User: The target is a bacterial polymerase nucleotidyl transferase domain-containing protein.

Target sequence: MNKKVEIKQIAELIKEKLLINSIFLFGSYAYGNPDSDSDIDLCVVTNDEKRKLDIIREIRKLVMPFIKEPLDLLVYKVDEFNSRAAIKSTLEYKIKNEGILL

Starting minibinder: QKFPERIVKVKLRVPSKDIDIKKFAKVLHKSLVSDLGDPVTLYVDGEGNGNYSIEIEVITKTDLTKEDLELLFNDSVKEFMAYERKKRAEENQ

This is the structural model for those sequences.
């Protein structure tokens, strides 16, 4: 089973149901060696005006029925993500430059 | 819009006697810090008989509520229990 295909389908579902600018896959499924204990690591960048916490909970409700792995979810407003990703020492820089854009 | 810095605190009962409380508290802390982006402190209350409560304390400048924390806690319990059940099933294969 190709887990990356499954993750891409999940990302498409998120983009269909919510106002999303971009979604990156990061962590072991993007650039490591995942195992059965590995989290699915998603970074969601959004223009949505809702509270980040509300967006986080909506994404979890939408996705969790379709995965068995723990979901590690980061949600950013677009300007916040761009500001942090411009700084080389940040996780956001690594996500933007080494992650998989879904 | 802008909120003064404040502390939001809630104490919630852990609904399982069989939970690995140390592991759950660690996973919960990581999830809350990630989801909230605020400083989080957890206090585990209870004895080794499996009747644990966790007090969640968040220092925030947001509109976070106690209900938000309860919902996040409940989500984390469900996710942790599902993951642990799957892992045990795989190890017994």
């Amino acid at each position: 089973m190709n887990k990356k295909v499954e993750i891409k389908q999940i990302a498409e579902l998120i983009k269909e149901k919510l106002l999303i600018n971009s979604i990156f896959l990061f962590g072991s499924y993007a650039y490591g060696n995942p195992d059965s204990d590995s989290d699915i690591d998603l970074c969601v960048v959004t223009n949505d005006e809702k509270r980040k916490l509300d967006i986080i909970r909506e994404i979890r409700k939408l996705v969790m029925p379709f995965i068995k792995e723990p979901l590690d979810l980061l949600v950013y407003k677009v300007d916040e993500f761009n500001s942090r990703a411009a700084i080389k020492s940040t996780l956001e820089y690594k996500i933007k430059n080494e992650g998989i854009l879904l | 819009q802008k909120f003064p810095e404040r502390i939001v605190k809630v104490k919630l009962r852990v609904p399982s006697k069989d939970i690995d409380i140390k592991k759950f508290a660690k996973v919960l802390h990581k999830s809350l810090v990630s989801d909230l982006g605020d400083p989080v402190t957890l206090y585990v209350d209870g004895e080794g008989n499996g009747n644990y409560s966790i007090e969640i304390e968040v220092i925030t400048k947001t509109d976070l509520t106690k209900e938000d924390l309860e919902l996040l806690f409940n989500d984390s319990v469900k996710e942790f229990m599902a993951y642990e059940r799957k892992k045990r099933a795989e190890e017994n294969q």

All structures and binding outcomes here are computed, not measured. How does the binder mutation Asp68→Val fare?

Model: It ranks far lower than the starting design. Asp68, on helix 2, forms a salt bridge with target Arg51 and rests against target Leu53. Valine has no charge to offer the arginine, which may be why no reliable binding arrangement emerges.

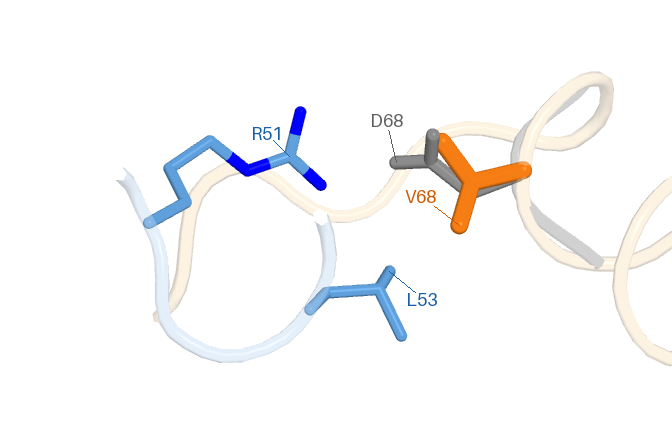
Asp68→Val overlaid on the earlier pose, with the old side chain gray, the new one orange, and target Arg51 and Leu53 blue. Each close-up shows one of several predicted models, with close polar atoms joined by dashes; the text follows the consensus of the predictions, so the two can differ.

User: What about Leu71→Phe?

Model: Predicted binding is weaker. Both side chains lie against target Arg57 from helix 2, but other contacts disappear, including binder Glu79's salt bridge to target Arg60. The bulky ring may shift how the binder sits.

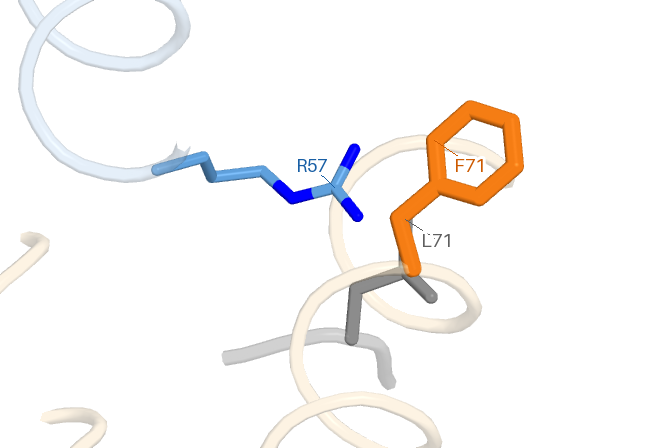
Leu71→Phe beside target Arg57.

User: And Asp68→Trp?

Model: Predicted affinity falls sharply. A large neutral ring replaces the carboxylate paired with target Arg51, and the binder cannot be placed with confidence. Lost charge and added bulk could both contribute.

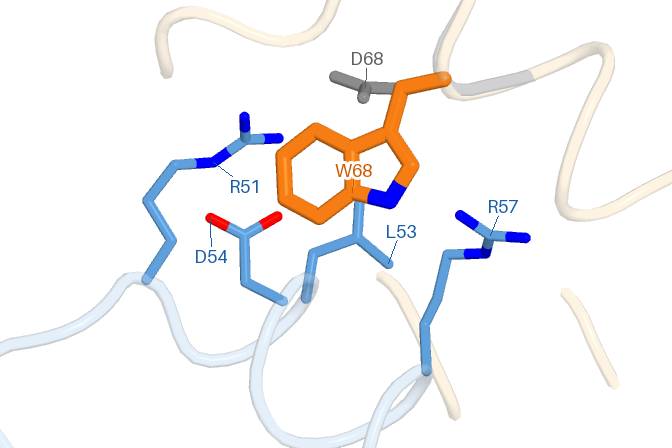
Asp68→Trp overlaid on the earlier pose, with target Arg51, Leu53, Asp54 and Arg57.

User: What happens with Asp35→His, Leu71→Val, Leu72→Arg and Glu79→Asp together?

Model: This mutant ranks far lower and has no dependable pose. In the incumbent, still the starting design, Asp35 and Glu79 pair with target Arg60, while both leucines meet target Arg57. An arginine at binder position 72 could repel the latter, though no mutation is isolated.

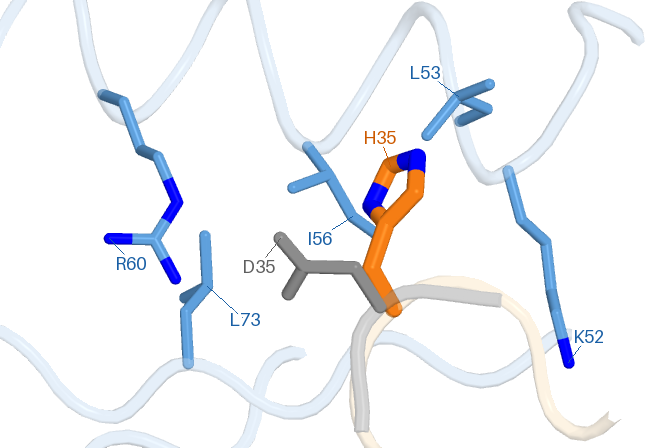
Asp35→His overlaid on the earlier pose, near target Leu53, Ile56 and Arg60.

User: How about Asp35→Gly, Leu64→Gln, Lys86→Gly and Lys87→His?

Model: It is expected to be a much weaker binder, with no clear docking position. It removes the side chains by which binder Asp35 and Lys87 pair with target Arg60 and Asp37, and binder Lys86 leans on target Lys68. The binder's loop residue Leu64 only grazes target Leu53. Glycines may also loosen both helices.

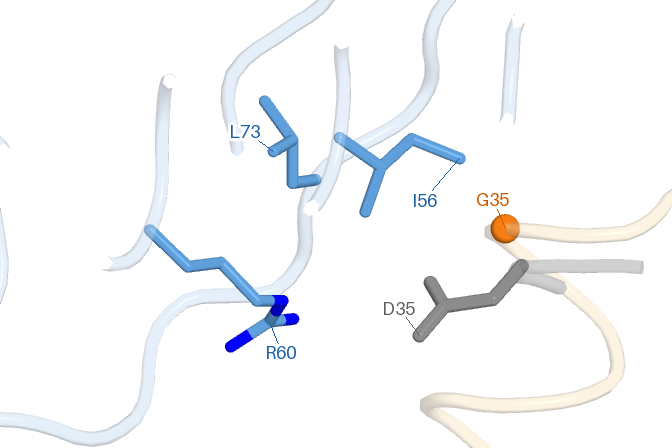
Asp35→Gly with target Ile56, Arg60 and Leu73.

User: What does Tyr83→Met do?

Model: It ranks higher and becomes the incumbent. Tyrosine, on helix 2, hydrogen-bonds to target Asp37 and lies against Pro70, whereas the flexible methionine only brushes target Met64, Lys68 and Glu69. These contacts do not explain the gain.

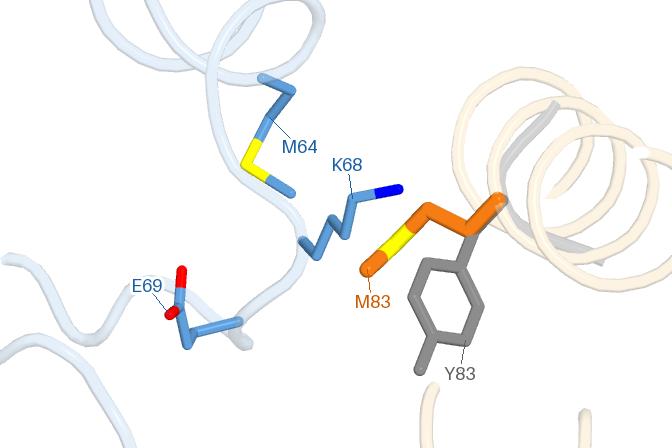
Tyr83→Met with the old binder overlaid on the new pose, near target Met64, Lys68 and Glu69.

User: And Asp35→Ala?

Model: Predicted affinity rises greatly, so Ala35 joins Met83 in the incumbent. This helix 1 position keeps its contact with target Ile56 but gives up a salt bridge to target Arg60, against which binder Glu79 now packs. A small nonpolar group probably suits the isoleucine better than a carboxylate, which is costly to shield from water.

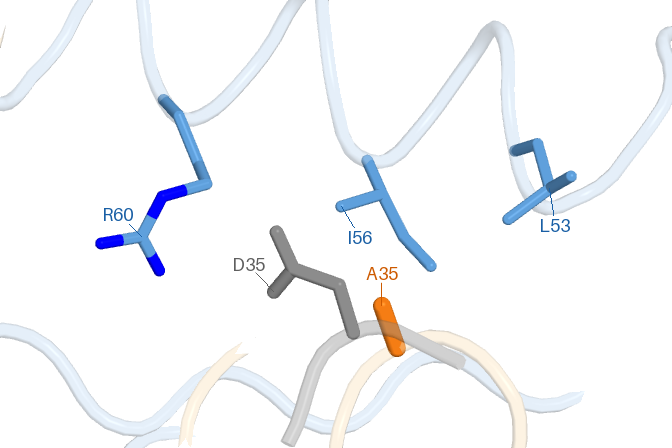
Asp35→Ala with target Leu53, Ile56 and Arg60.

User: What about Ala35→Met?

Model: This is expected to reduce affinity. Methionine still reaches target Ile56, but packing is lost between binder Glu79 and target Arg60, and between binder Met83 and target Pro70. The longer side chain may hold the surfaces apart.

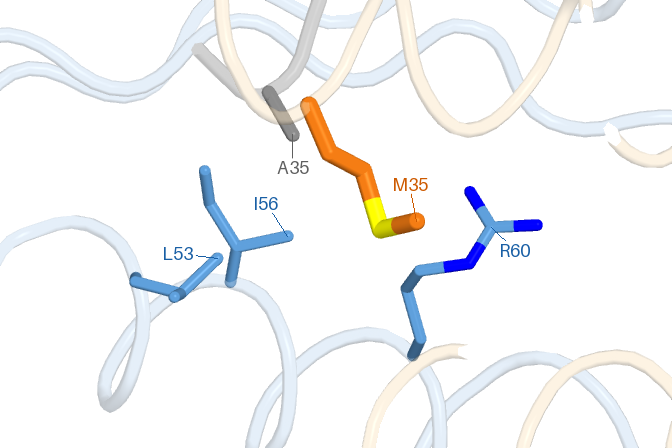
Ala35→Met with target Leu53, Ile56 and Arg60.

User: How do Asp63→Leu, Leu71→Ile, Glu79→Leu and Lys86→Arg fare?

Model: Predicted binding is far weaker, and the pose is uncertain. The new leucines cannot replace the salt bridges from binder Asp63 and Glu79 to target Arg51 and Arg60, a plausible cause. However, the binder also alters Leu71, beside target Arg57, and Lys86, which hydrogen-bonds to the target backbone at Met64, Pro65 and Ile67.

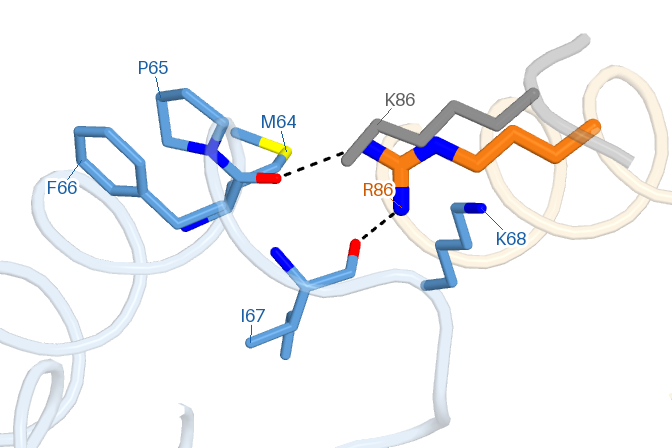
Lys86→Arg beside the target stretch from Met64 to Lys68.

User: And Pro4→Glu, Ser31→Thr, Ala35→Asp and Ser53→Ala?

Model: The mutant ranks lower. Binder Asp35 regains its salt bridge to target Arg60 while Glu79 loses its own, and binder Asp68 comes near the like-charged target Asp54. Binder positions 4 and 53 make no lasting contact, and 31 skims target Arg60 either way. Given the earlier alanine result, aspartate's return is the likeliest cause.

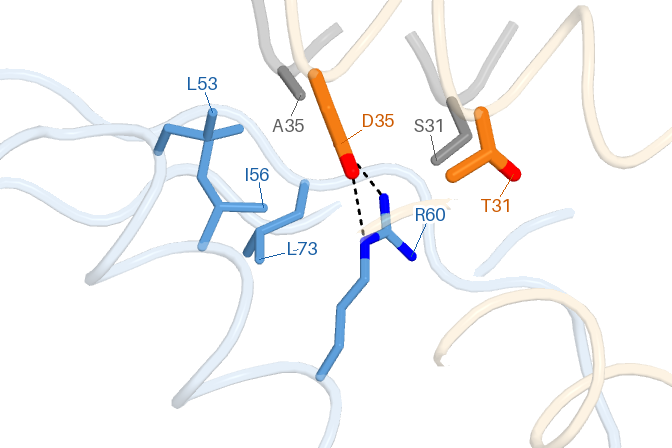
Ala35→Asp and Ser31→Thr with target Leu53, Ile56, Arg60 and Leu73.

User: What comes of Leu71→Arg, Leu72→Glu, Lys86→Arg and Glu90→Ala?

Model: Predicted affinity falls steeply. Binder Glu72 gains a salt bridge to target Arg57, but the new Arg71 brings positive charge close to target Arg51 and Arg57. Binder Arg86 misses the backbone of target Pro65, and Ala90 cannot keep the salt bridge to target Lys68. Repulsion and lost polar contacts may together outweigh the new pairing.

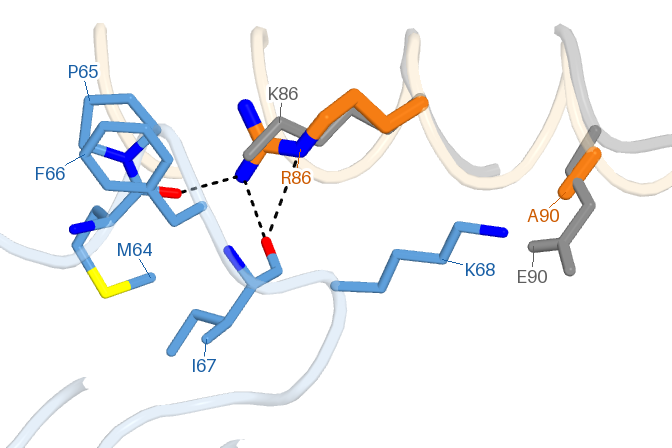
Lys86→Arg and Glu90→Ala beside target Met64 through Lys68.

User: What about Ala35→Asp, Asn51→Pro, Lys86→Arg and Ala89→Leu?

Model: It ranks far lower. Aspartate again pairs with target Arg60 while placing charge against Ile56, and binder Arg86 again lacks the hydrogen bond to target Pro65. Either could hurt. Binder positions 51 and 89 have no persistent target contact, although effects on the fold are possible.

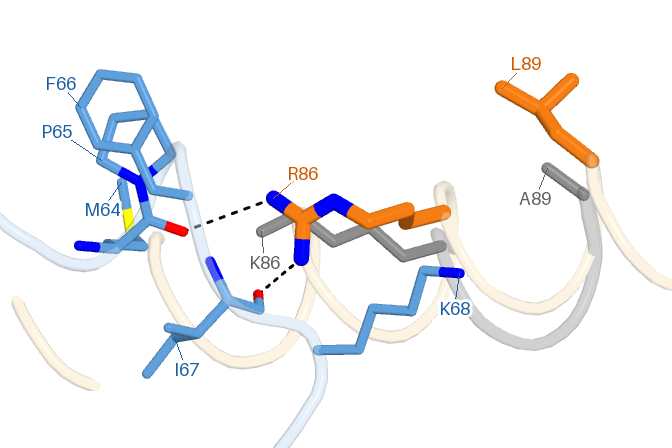
Lys86→Arg and Ala89→Leu beside target Met64 through Lys68.

User: And Val27→Ile, Gly37→Lys, Asp38→Ala and Ser76→Gln?

Model: This is expected to be a stronger binder, and all four mutations enter the incumbent. Where glycine made no steady contact, the binder's loop residue Lys37 hydrogen-bonds to the backbone of target Val75 and lies against Tyr76, despite the positive target Lys52 nearby. Binder Ile27 and Gln76 lightly touch target Pro70 and Arg60 respectively, binder Ala38 stays uninvolved, and binder Lys30 gains a salt bridge to target Asp72. The broader interface may explain the gain, but the credit belongs to the set.

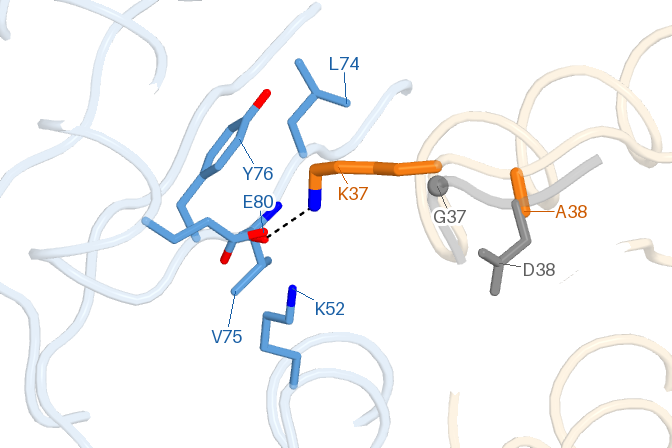
Gly37→Lys and Asp38→Ala near target Lys52, Val75 and Tyr76.

User: How about Lys30→Thr, Lys61→Asp, Leu71→Asn and Glu90→Arg?

Model: Predicted binding is much weaker. On helix 1, the short, neutral Thr30 loses lysine's salt bridges to target Asp39 and Asp72. Binder Arg90 turns an attraction to target Lys68 into a meeting of like charges. Those changes probably matter most, since binder Asn71 still meets target Arg57 and binder position 61 remains off the interface.

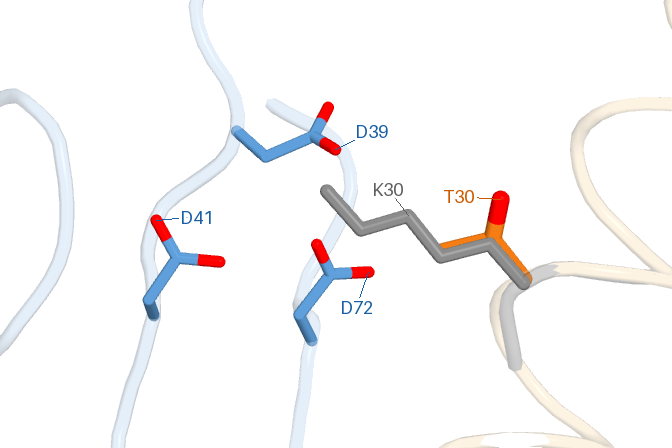
Lys30→Thr with target Asp39, Asp41 and Asp72.

User: What does Asp68→Glu do?

Model: It is expected to reduce affinity greatly, and no convincing pose remains. Glutamate retains the charge but adds a methylene. Alongside the valine and tryptophan results, this suggests that the site by target Arg51 and Leu53 needs aspartate's short reach, and that charge alone is insufficient.

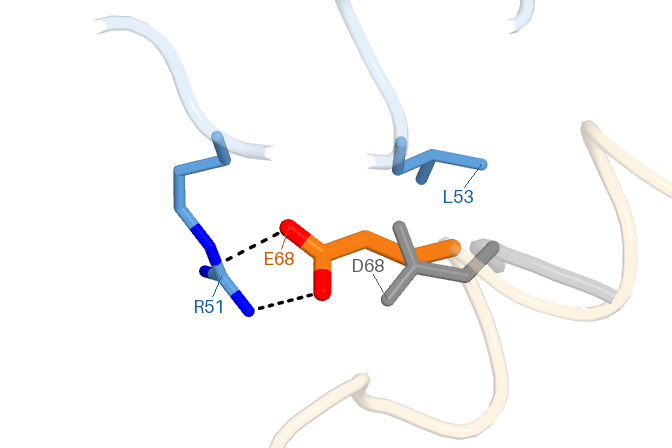
Asp68→Glu with target Arg51 and Leu53.

User: And Leu71→Val alone?

Model: It ranks about the same, so the incumbent keeps leucine. Valine preserves the packing against target Arg57, suggesting that a smaller aliphatic side chain is enough here.

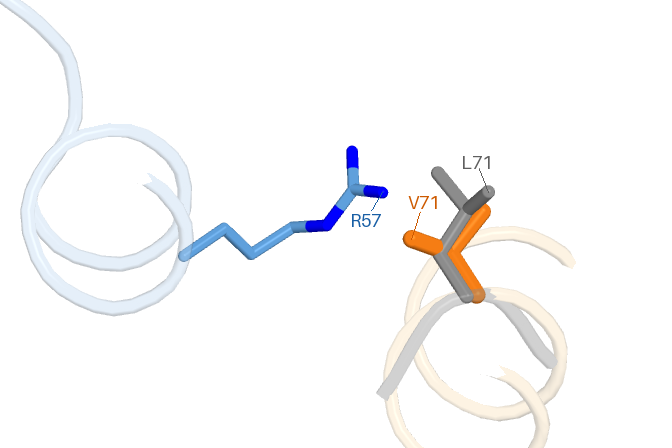
Leu71→Val beside target Arg57.

User: What happens with Ser34→His, Glu79→Met, Lys86→Tyr and Glu90→Asp?

Model: The mutant ranks far lower, and its placement is unresolved. In the incumbent, Ser34 hydrogen-bonds to target Asp72, Glu79 and Glu90 pair with target Arg60 and Lys68, and Lys86 engages the target backbone. Changing the charge or reach of all these polar groups may be too disruptive, but their effects cannot be separated.

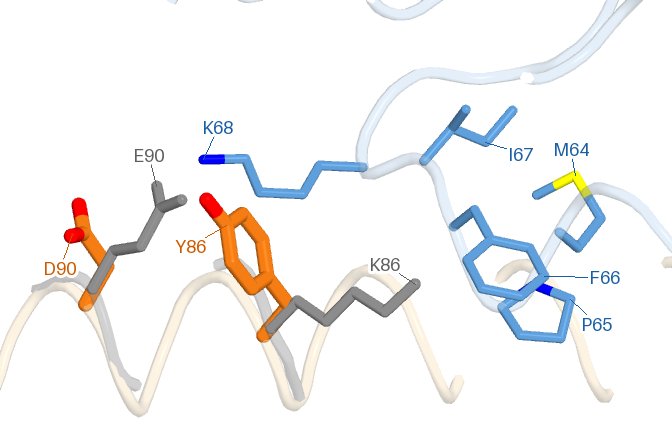
Lys86→Tyr and Glu90→Asp overlaid on the earlier pose, beside target Met64 through Lys68.

User: What about Glu79→Asp alone?

Model: Predicted affinity is essentially unchanged, and Glu79 stays. The shorter acid still pairs with target Arg60 and touches Met64, so length seems less critical here. Elsewhere, binder Lys30 gains a salt bridge to target Asp41, while binder Ala35 loses its packing against target Ile56.

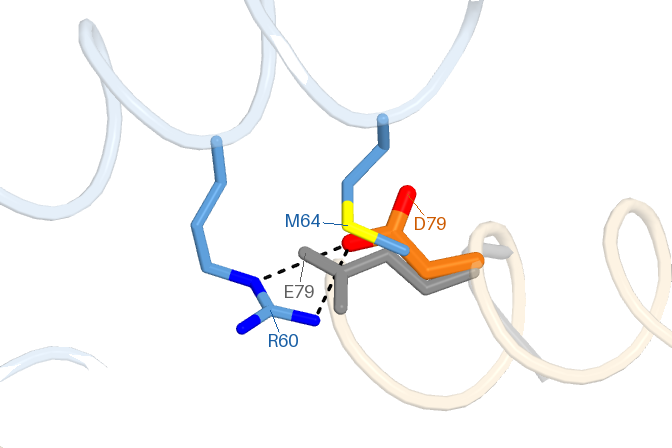
Glu79→Asp with target Arg60 and Met64.

User: And Ile27→Val, Leu72→Phe, Asp75→Phe and Glu79→Asp?

Model: Predicted binding is far weaker, with no trustworthy pose. Binder Leu72 rests against target Arg57 and binder Asp75 forms a salt bridge with it, so the phenylalanines may crowd that arginine while removing its charge partner. They are the likelier cause, as Glu79→Asp is tolerated alone and binder Ile27 only grazes target Pro70.

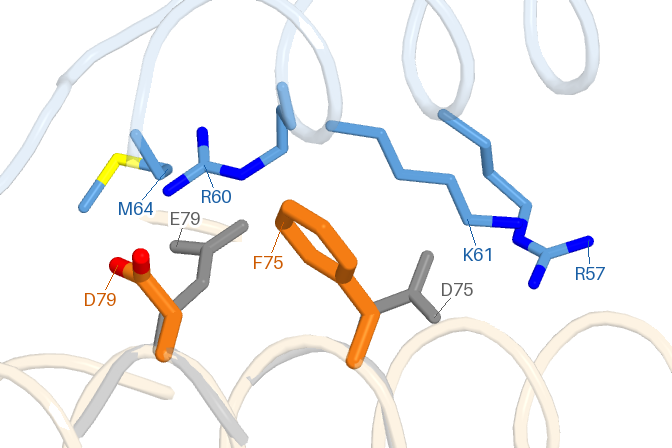
Glu79→Asp and Asp75→Phe overlaid on the earlier pose, with target Arg57, Arg60, Lys61 and Met64.

User: Which design ranks highest, and what does this target want from a binder?

Model: The best design carries Val27→Ile, Asp35→Ala, Gly37→Lys, Asp38→Ala, Ser76→Gln and Tyr83→Met. It ranks far higher than the start, and its interface is predicted with confidence.

Final sequence: QKFPERIVKVKLRVPSKDIDIKKFAKILHKSLVSALKAPVTLYVDGEGNGNYSIEIEVITKTDLTKEDLELLFNDQVKEFMAMERKKRAEENQ

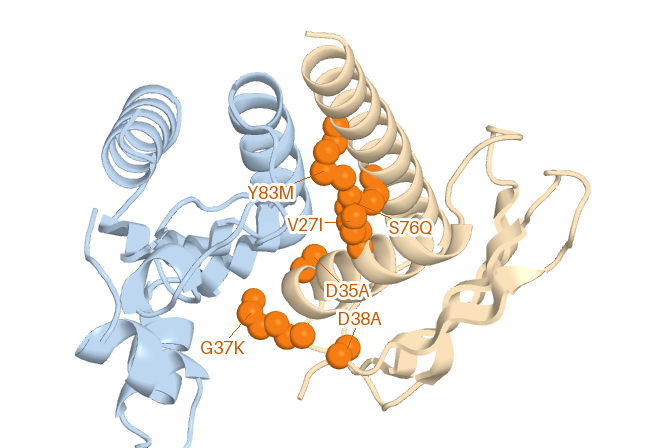
The final complex, with the target pale blue, the binder pale orange and side chains that differ from the start as orange spheres.

The predictions favor binder acids facing the target's arginines: Asp63 and Asp68 at Arg51, Asp75 at Arg57, and either glutamate or aspartate from position 79 at Arg60. Among these they favor modest nonpolar side chains: Ala35 against target Ile56, Leu36 against target Leu53, and Leu72 with leucine or valine at 71 against target Arg57. Methionine is preferred to tyrosine at binder position 83, where it ends up against target Lys68 and Pro70.

Around that core, the favored design sets Lys30 by target Asp39 and Asp72, Ser34 by target Asp72, and Glu90 by target Lys68, while its Lys37 and Lys86 donate hydrogen bonds to the target backbone. These choices, like those at binder positions 63, 72 and 75, rest on contacts and combined mutations, so they are less certain. Leu36 rests on its contact alone.

The predictions argue against replacing binder Asp68, even with glutamate, against aspartate or a long side chain at 35, and against phenylalanine at 71. More tentatively, they disfavor positive charge facing target Arg51, Arg57 or Lys68, and trading the binder's paired acids for hydrophobic residues.